The target is the molybdopterin synthase sulfur carrier subunit from Aquabacterium.

Target sequence: MITIRYFASLREKLGDGDALALHELGTPTVGGVREALMARSPLHAEALAARAGIRVSCDHELCDDAHAVTERAEVAFFPPVTGG

Starting binder sequence: QTLIIPLSYELSPKARKVLREMLGDEYFPESEEEAEKAEVEVSLDEILSNLRKWRKSVKSKSKRKDIKLAIRFLKKRPNAKTFLAYLQAIANQ

Co-folded model of the target and the binder:
Amino acid sequence: MITIRYFASLREKLGDGDALALHELGTPTVGGVREALMARSPLHAEALAARAGIRVSCDHELCDDAHAVTERAEVAFFPPVTGG
Amino acid sequence: QTLIIPLSYELSPKARKVLREMLGDEYFPESEEEAEKAEVEVSLDEILSNLRKWRKSVKSKSKRKDIKLAIRFLKKRPNAKTFLAYLQAIANQ
Repeated sequence: MITIRYFASLREKLGDGDALALHELGTPTVGGVREALMARSPLHAEALAARAGIRVSCDHELCDDAHAVTERAEVAFFPPVTGG
Repeated sequence: QTLIIPLSYELSPKARKVLREMLGDEYFPESEEEAEKAEVEVSLDEILSNLRKWRKSVKSKSKRKDIKLAIRFLKKRPNAKTFLAYLQAIANQ
């Protein structure tokens, strides 16, 4: 299972995390993870939309949506930066 | 292991204040103007120690959870930009 973590205000909106199976992804990438999560609810879709300035890490390193994911990946989402 | 922390990294005012408080005067040039252009080398152990101190100082249970997660992530994958991203996300709350 891919482990999903939410930081700060995203944790307050979406909870401590989620889990996904690799086969739930349209593509085996961070972008595939984002899209699968966005399909879960309107709240997920609004909070995780790419244009919202959300930053992401895969296996504890900041990355972009093209980054490949494995079935044991830990993917974390961070709220947008204010003032920068 | 050490991290090279660019003080020029784009941080919100809240995040920059936390970073300055965390690193202390010994890591900053005398002027704020010079500090914004500097890079500082800090050991991973010192960063983790400062994060643990920060976690103890915050009253918010949610912030303490976030700092604990950041500590775990940095131990798994030390990286200056990742550290600053965690700092910013947490400090802005």

All structures and binding effects here were computed rather than measured, so they may be mistaken.

## Variant 1: Lys81Glu/Gln93Asn

With Lys81Glu/Gln93Asn in place, the binder was predicted to outperform the starting design. In binder helix 5, Lys81 had only grazed the target's Leu62, whereas Glu81 rested against it and formed a salt bridge with target Arg55. At the binder's tail, Asn93 kept the contacts with target Ala8 and Ser9 and added a hydrogen bond to Glu12. Either gain could have helped, and both swaps entered the baseline.

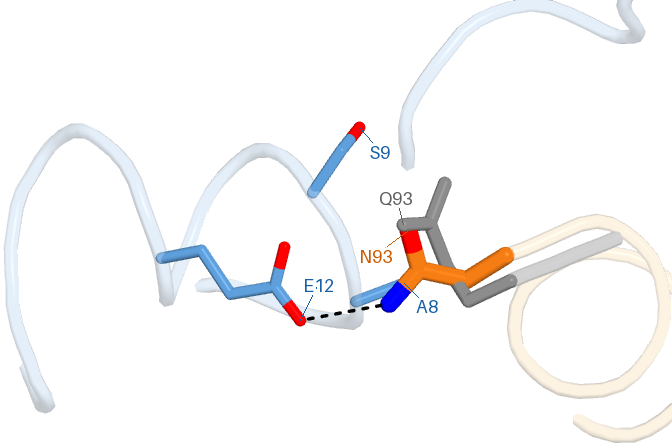
Gln93Asn beside target Ala8, Ser9 and Glu12, with the old side chain gray, the new one orange and target residues blue. In every panel, a dashed line is a polar contact in that particular model; the text follows the consensus of the predictions, so the two can differ.

## Variant 2: Arg77Lys/Gln88Asp

Applied to this binder, Arg77Lys/Gln88Asp was predicted to be detrimental to binding. Lys77, in a binder loop, preserved the arginine's contact with target His60 and salt bridge to Glu61. Asp88 in helix 5 still touched target Val81, though a charge may suit that nonpolar neighbor less well. The contacts offered no clear explanation, and the baseline stayed.

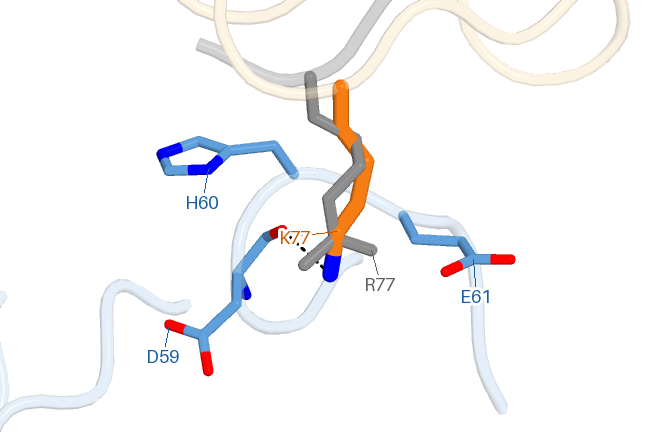
Arg77Lys with target Asp59, His60 and Glu61.

## Variant 3: Val58Thr/Lys76Glu

What Val58Thr/Lys76Glu did to predicted binding was essentially nothing. Binder loop position 58 had no lasting target contact with either residue. In helix 4, Glu76 leaned on the target's His60 just as lysine had, suggesting that this contact cared little about charge. Neither swap was kept.

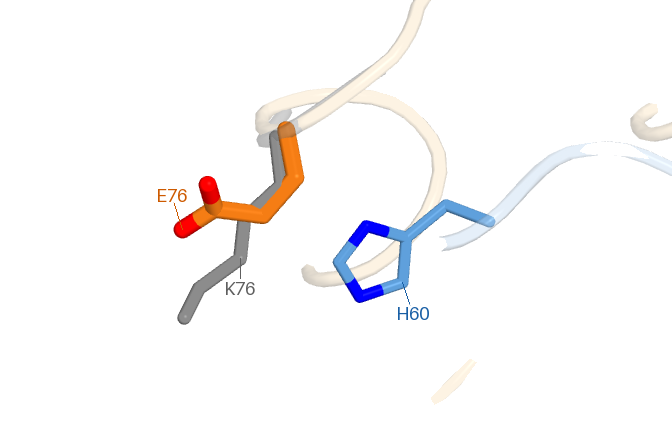
Lys76Glu next to target His60.

## Variant 4: Asp66Glu/Gln88Lys

When Asp66Glu/Gln88Lys was introduced, the modelled complex was far weaker, and the binder could not be placed reliably. Asp66 in helix 4 had touched target Phe7, hydrogen-bonded to the Ala8 backbone and paired with Arg11, while binder Gln88 had lain against target Val81. Glutamate's extra carbon may have spoiled a closely spaced polar network, but Lys88 could also have been responsible. The pair was dropped.

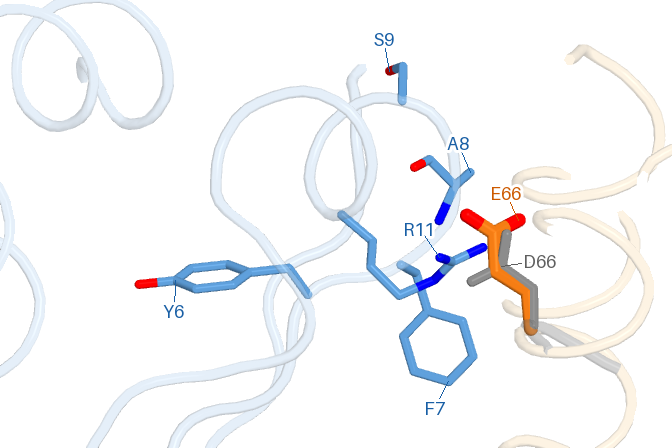
Asp66Glu, with the variant overlaid on the earlier design's pose, near target Tyr6, Phe7, Ala8, Ser9 and Arg11.

## Variant 5: Thr2Ser/Ala89Val

Grafting Thr2Ser/Ala89Val onto the baseline improved its predicted grip on the target. Position 2, in the binder's first strand, stayed out of the interface. In helix 5, Ala89 had touched only target Pro79, while Val89 also reached Phe78, and binder Asn92 now met target Val81. Fuller coverage of this hydrophobic patch was a plausible reason, although the swaps were not tested separately. Both were carried forward.

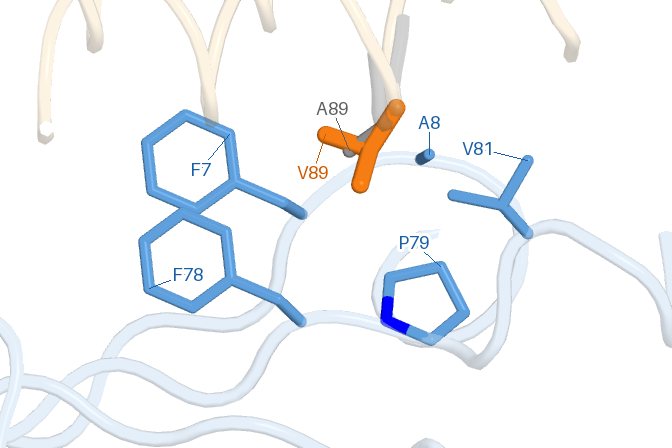
Ala89Val among target Phe7, Ala8, Phe78, Pro79 and Val81.

## Variant 6: Ala70Gln/Ala85Gly

For the binder carrying Ala70Gln/Ala85Gly, predicted association was strongly disfavored relative to the baseline. Ala70 in helix 4 had brushed target Phe7, and Gln70 made no stable contact. Ala85 had skimmed target Arg55 and Leu62, and Gly85 skimmed only Leu62. Binder Leu69 and Phe73 also lost target Arg5. Glycine may have destabilized helix 5, or glutamine may have shifted helix 4. Neither was retained.

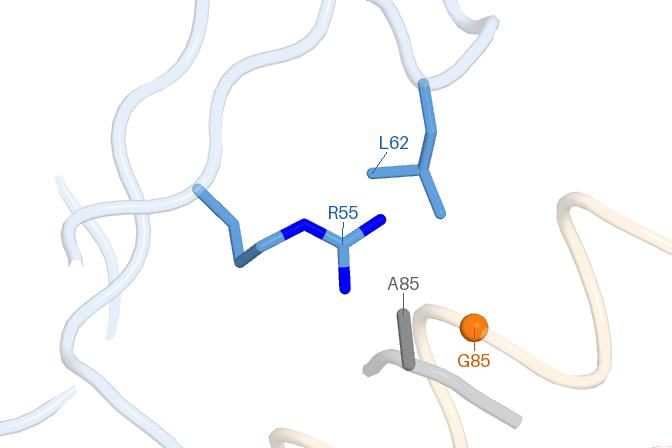
Ala85Gly near target Arg55 and Leu62.

## Variant 7: Leu69Ile/Glu81His

With Leu69Ile/Glu81His in place, the binder was predicted to underperform the baseline by a wide margin. Leu69 in helix 4 had covered target Arg5 and Phe7, but the beta-branched isoleucine reached only Phe7. His81 gave up the salt bridge to target Arg55 and most of the contact with Leu62. Both losses may have mattered, and the baseline was unchanged.

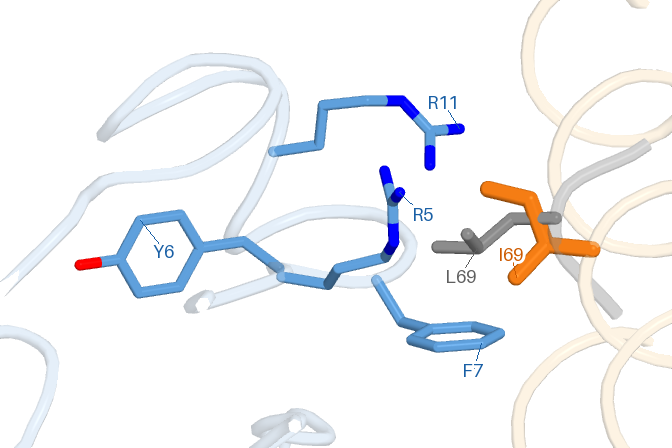
Leu69Ile with target Arg5, Tyr6, Phe7 and Arg11.

## Variant 8: Leu69Met/Phe73Leu

Applied to the baseline, Leu69Met/Phe73Leu was predicted to be highly detrimental. Met69 kept the leucine's contacts with target Arg5 and Phe7. One turn along helix 4, Phe73 had spanned target Arg5, Phe7, His60, Glu74 and Ala76, whereas Leu73 held only Phe7 and His60. Binder Glu81 also let go of target Arg55 and Leu62, so the damage may have extended beyond the swapped sites. The variant was discarded.

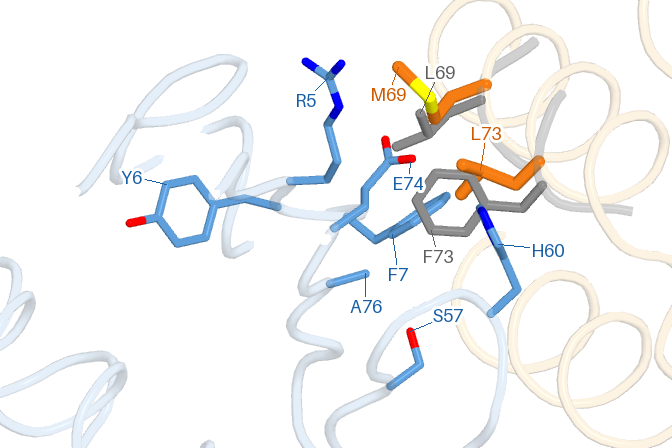
Phe73Leu and Leu69Met facing target Arg5, Tyr6, Phe7, Ser57, His60, Glu74 and Ala76.

## Variant 9: Glu81Gly/Tyr86Phe

What Glu81Gly/Tyr86Phe did to predicted binding was reduce it sharply. Gly81 had no side chain to pair with target Arg55 and scarcely met Leu62. Phe86, also in helix 5, retained the tyrosine's contacts with target Phe7 and Phe78. The missing salt bridge, glycine's flexibility and the lost hydroxyl were all possible causes. Neither swap was adopted.

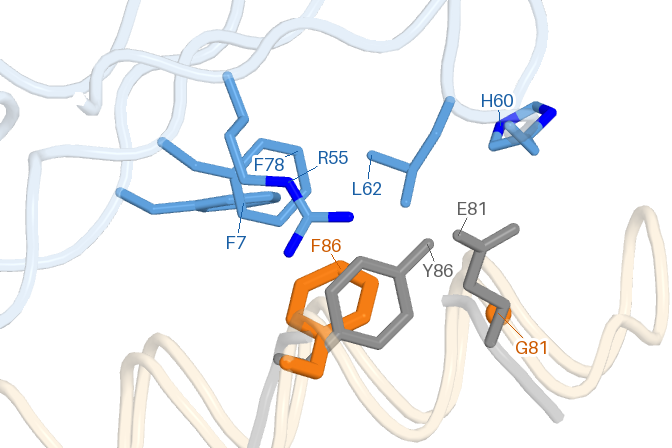
Tyr86Phe and Glu81Gly with target Phe7, Arg55, His60, Leu62 and Phe78.

## Variant 10: Phe73His/Val89Ala

When Phe73His/Val89Ala was introduced, the predicted complex was much weaker. Binder His73 hydrogen-bonded to target His60 and Glu74 and still touched Phe7, but lost Arg5 and Ala76. Returning to Ala89 gave up target Phe78, and binder Glu81 lost its bridge to Arg55. The new hydrogen bonds apparently did not make up for these losses, so the baseline stood.

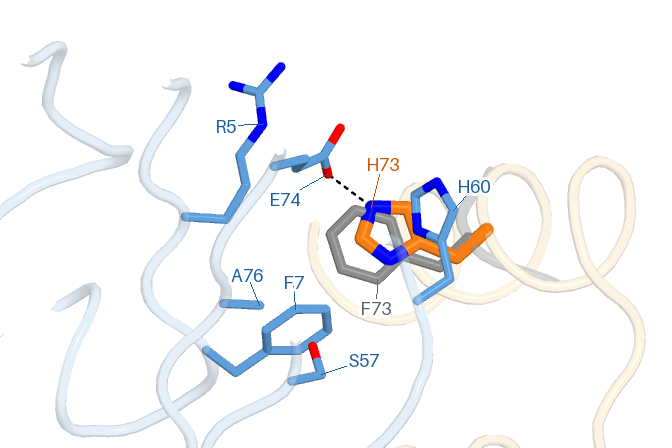
Phe73His with target Arg5, Phe7, Ser57, His60, Glu74 and Ala76.

## Variant 11: Asn79Lys/Asn93Thr

Grafting Asn79Lys/Asn93Thr onto the baseline left its predicted grip about the same. In the loop before helix 5, Lys79 turned a glancing contact with target Glu61 into a salt bridge. Binder Thr93 stayed against target Ala8 but lost the hydrogen bond to Glu12. The gain and loss may have cancelled, or both may have been minor. The swaps were not kept.

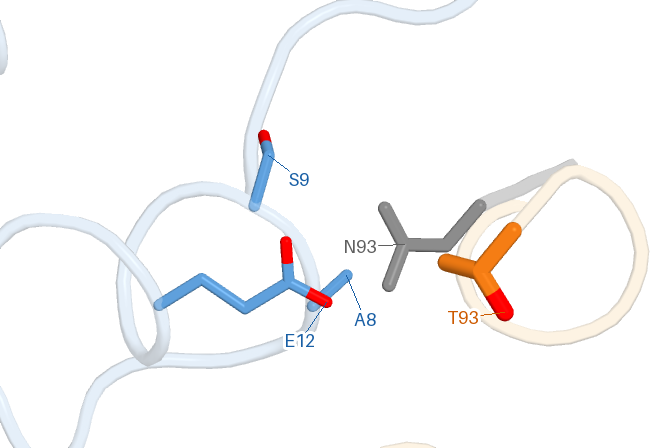
Asn93Thr near target Ala8, Ser9 and Glu12.

## Variant 12: Phe73Trp/Tyr86Phe

For the binder carrying Phe73Trp/Tyr86Phe, modelled association was heavily disfavored. Trp73 kept the phenylalanine's target partners except Arg5, which binder Leu69 also lost. Phe86 again touched target Phe7 and Phe78, and binder Asn93 lost its bond to target Glu12. The larger ring may have displaced helix 4, but Tyr86Phe had now appeared in two poor variants and was also a suspect. The baseline remained.

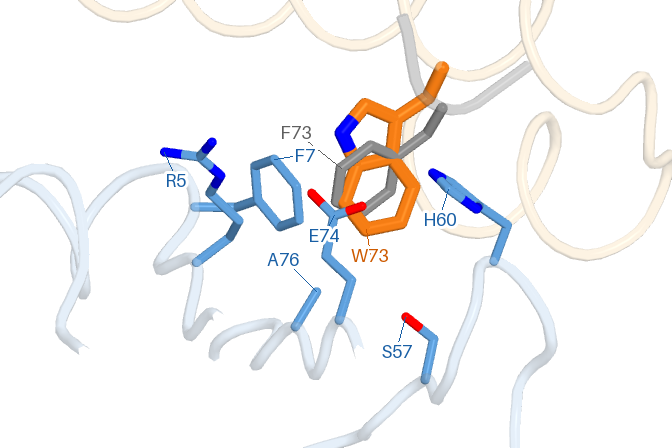
Phe73Trp against target Arg5, Phe7, Ser57, His60, Glu74 and Ala76.

## Variant 13: Tyr9Pro/Ala85Glu

With Tyr9Pro/Ala85Glu in place, the binder was predicted to outperform the baseline. Pro9, in a binder loop, gave up the tyrosine's hydrogen bond to target Arg55. Glu85 formed a salt bridge with that same arginine and lay against target Leu62 and Phe78, where alanine had offered little. Glutamate's nonpolar stem and charged tip seemed well suited to this mixed surface, though proline may also have contributed. Both swaps joined the baseline.

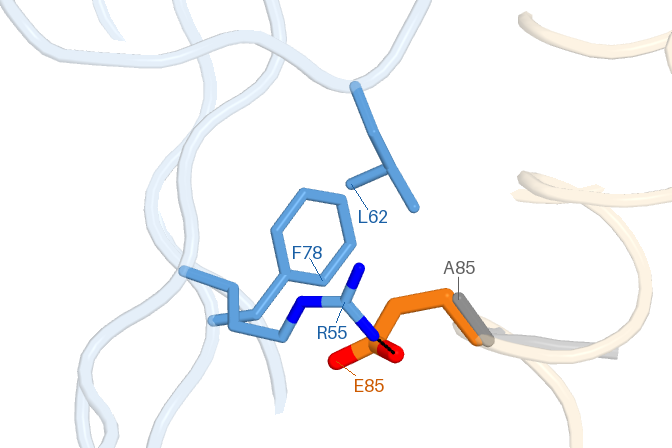
Ala85Glu with target Arg55, Leu62 and Phe78.

## Variant 14: Phe73Ile/Arg77Leu

Applied to the new baseline, Phe73Ile/Arg77Leu was predicted to be severely detrimental, leaving no trustworthy binding arrangement. Binder Arg77 had touched target His60, hydrogen-bonded to the Asp59 backbone and paired with Glu61. Leucine could make neither polar interaction, and isoleucine lacked the broad ring of binder Phe73. Changing these neighbors together may have undermined the hold around His60. Both were rejected.

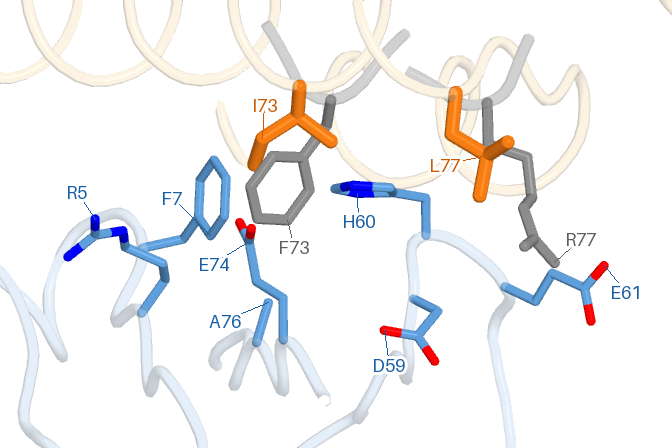
Phe73Ile and Arg77Leu with target Arg5, Phe7, Asp59, His60, Glu61, Glu74 and Ala76.

## Variant 15: Arg72Glu/Phe73Gln

What Arg72Glu/Phe73Gln did to predicted binding was reduce it greatly. Arg72 in helix 4 had paired with target Glu74 despite the like charge of nearby Arg5. Glu72 made no lasting contact, perhaps because Glu74 repelled it. Gln73 retained only target Phe7 and His60, and binder Lys65 lost its salt bridge to target Asp16. The pair was not carried forward.

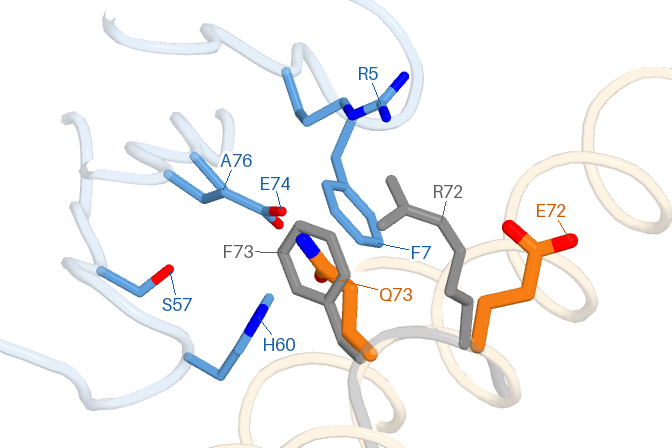
Phe73Gln and Arg72Glu near target Arg5, Phe7, Ser57, His60, Glu74 and Ala76.

## Variant 16: Ser62Asp/Tyr86Leu

When Ser62Asp/Tyr86Leu was introduced, the computed complex was far weaker. Ser62 in helix 4 had hydrogen-bonded to target Arg11 and Glu12. Asp62 kept only its backbone bond to Arg11 and put a negative charge beside Glu12. Binder Leu86 still touched target Phe7 and Phe78, but without an aromatic ring. Charge repulsion or a poorer fit could have explained the drop, and the baseline was retained.

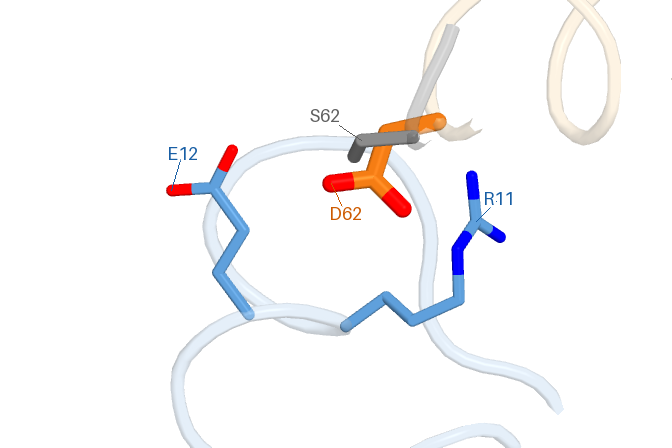
Ser62Asp beside target Arg11 and Glu12.

## Variant 17: Phe73Asn/Glu81Asp

Grafting Phe73Asn/Glu81Asp onto the baseline left its predicted grip essentially unchanged. Yet binder Asn73 touched only target His60, and the shorter Asp81 lost the bridge to target Arg55 and hardly reached Leu62. Binder Glu85 may have covered for the lost bridge, but the contacts did not explain why Asn73 was tolerated. This cautioned against blaming earlier drops solely on losing Phe73. Neither swap was kept.

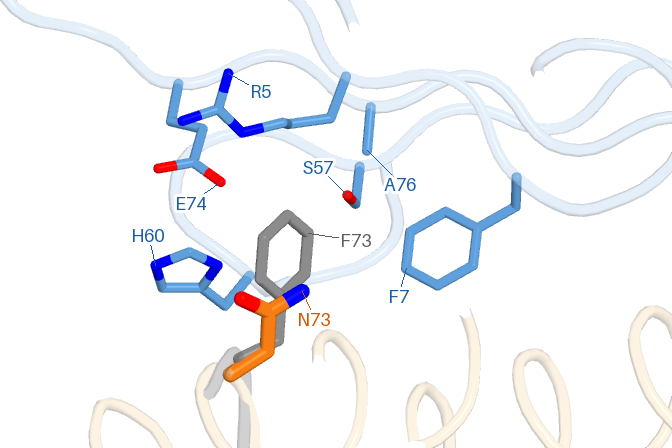
Phe73Asn with target Arg5, Phe7, Ser57, His60, Glu74 and Ala76.

## Variant 18: Ser62Tyr/Lys65Arg

For the binder carrying Ser62Tyr/Lys65Arg, predicted association was disfavored relative to the baseline. Tyr62 rested on target Arg11 but lost the serine's hydrogen bonds to Arg11 and Glu12. Arg65, also in helix 4, kept the lysine's salt bridge to target Asp16 while leaving Arg11. The lost hydrogen bonds were a plausible cause, and the baseline held.

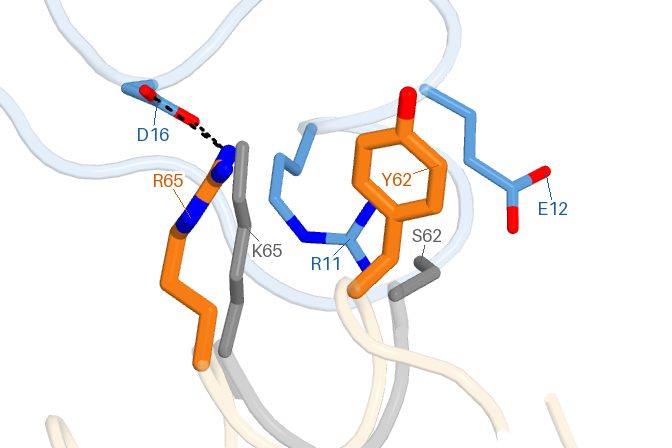
Lys65Arg and Ser62Tyr with target Arg11, Glu12 and Asp16.

## What the predictions favored

The best design was variant 13, carrying Thr2Ser/Tyr9Pro/Lys81Glu/Ala85Glu/Ala89Val/Gln93Asn. It was predicted to bind far better than the starting design, with a confidently modelled interface.

Final binder sequence: QSLIIPLSPELSPKARKVLREMLGDEYFPESEEEAEKAEVEVSLDEILSNLRKWRKSVKSKSKRKDIKLAIRFLKKRPNAETFLEYLQVIANN

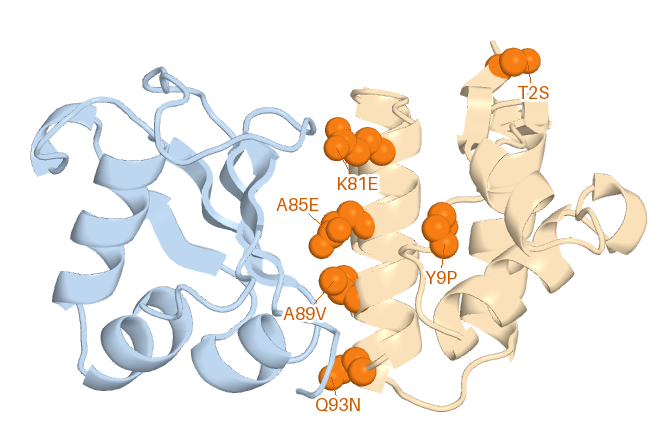
The final complex, with the target pale blue, the binder pale orange and side chains that differ from the start as orange spheres.

Binder helices 4 and 5 carried most of the interface. The predictions favored nonpolar and aromatic cover for the target's Phe7, Phe78 and Pro79, supplied by binder Leu69, Phe73, Tyr86 and Val89. Phe73 was the best-supported choice at its position, although the asparagine variant suggested it was not indispensable.

Around that patch, they favored complementary polar side chains: glutamates at binder positions 81 and 85 for target Arg55, Asp66 for Arg11 and the Ala8 backbone, Arg72 for Glu74, and Arg77 for Asp59 and Glu61. A small, neutral hydrogen-bonding residue at binder position 62 suited target Arg11 and Glu12. Binder positions 58, 76, 79 and 93 appeared more forgiving.

Because swaps always came in pairs, the cautions are inferences too. The predictions argued against glycine in helix 5, acidic residues at binder positions 62 and 72 near target glutamates, and charges at position 88 beside target Val81. They also argued against assuming that a similar side chain would do, since variants that replaced binder Asp66, Leu69, Arg77 or Tyr86 with a close relative were all predicted to bind less well.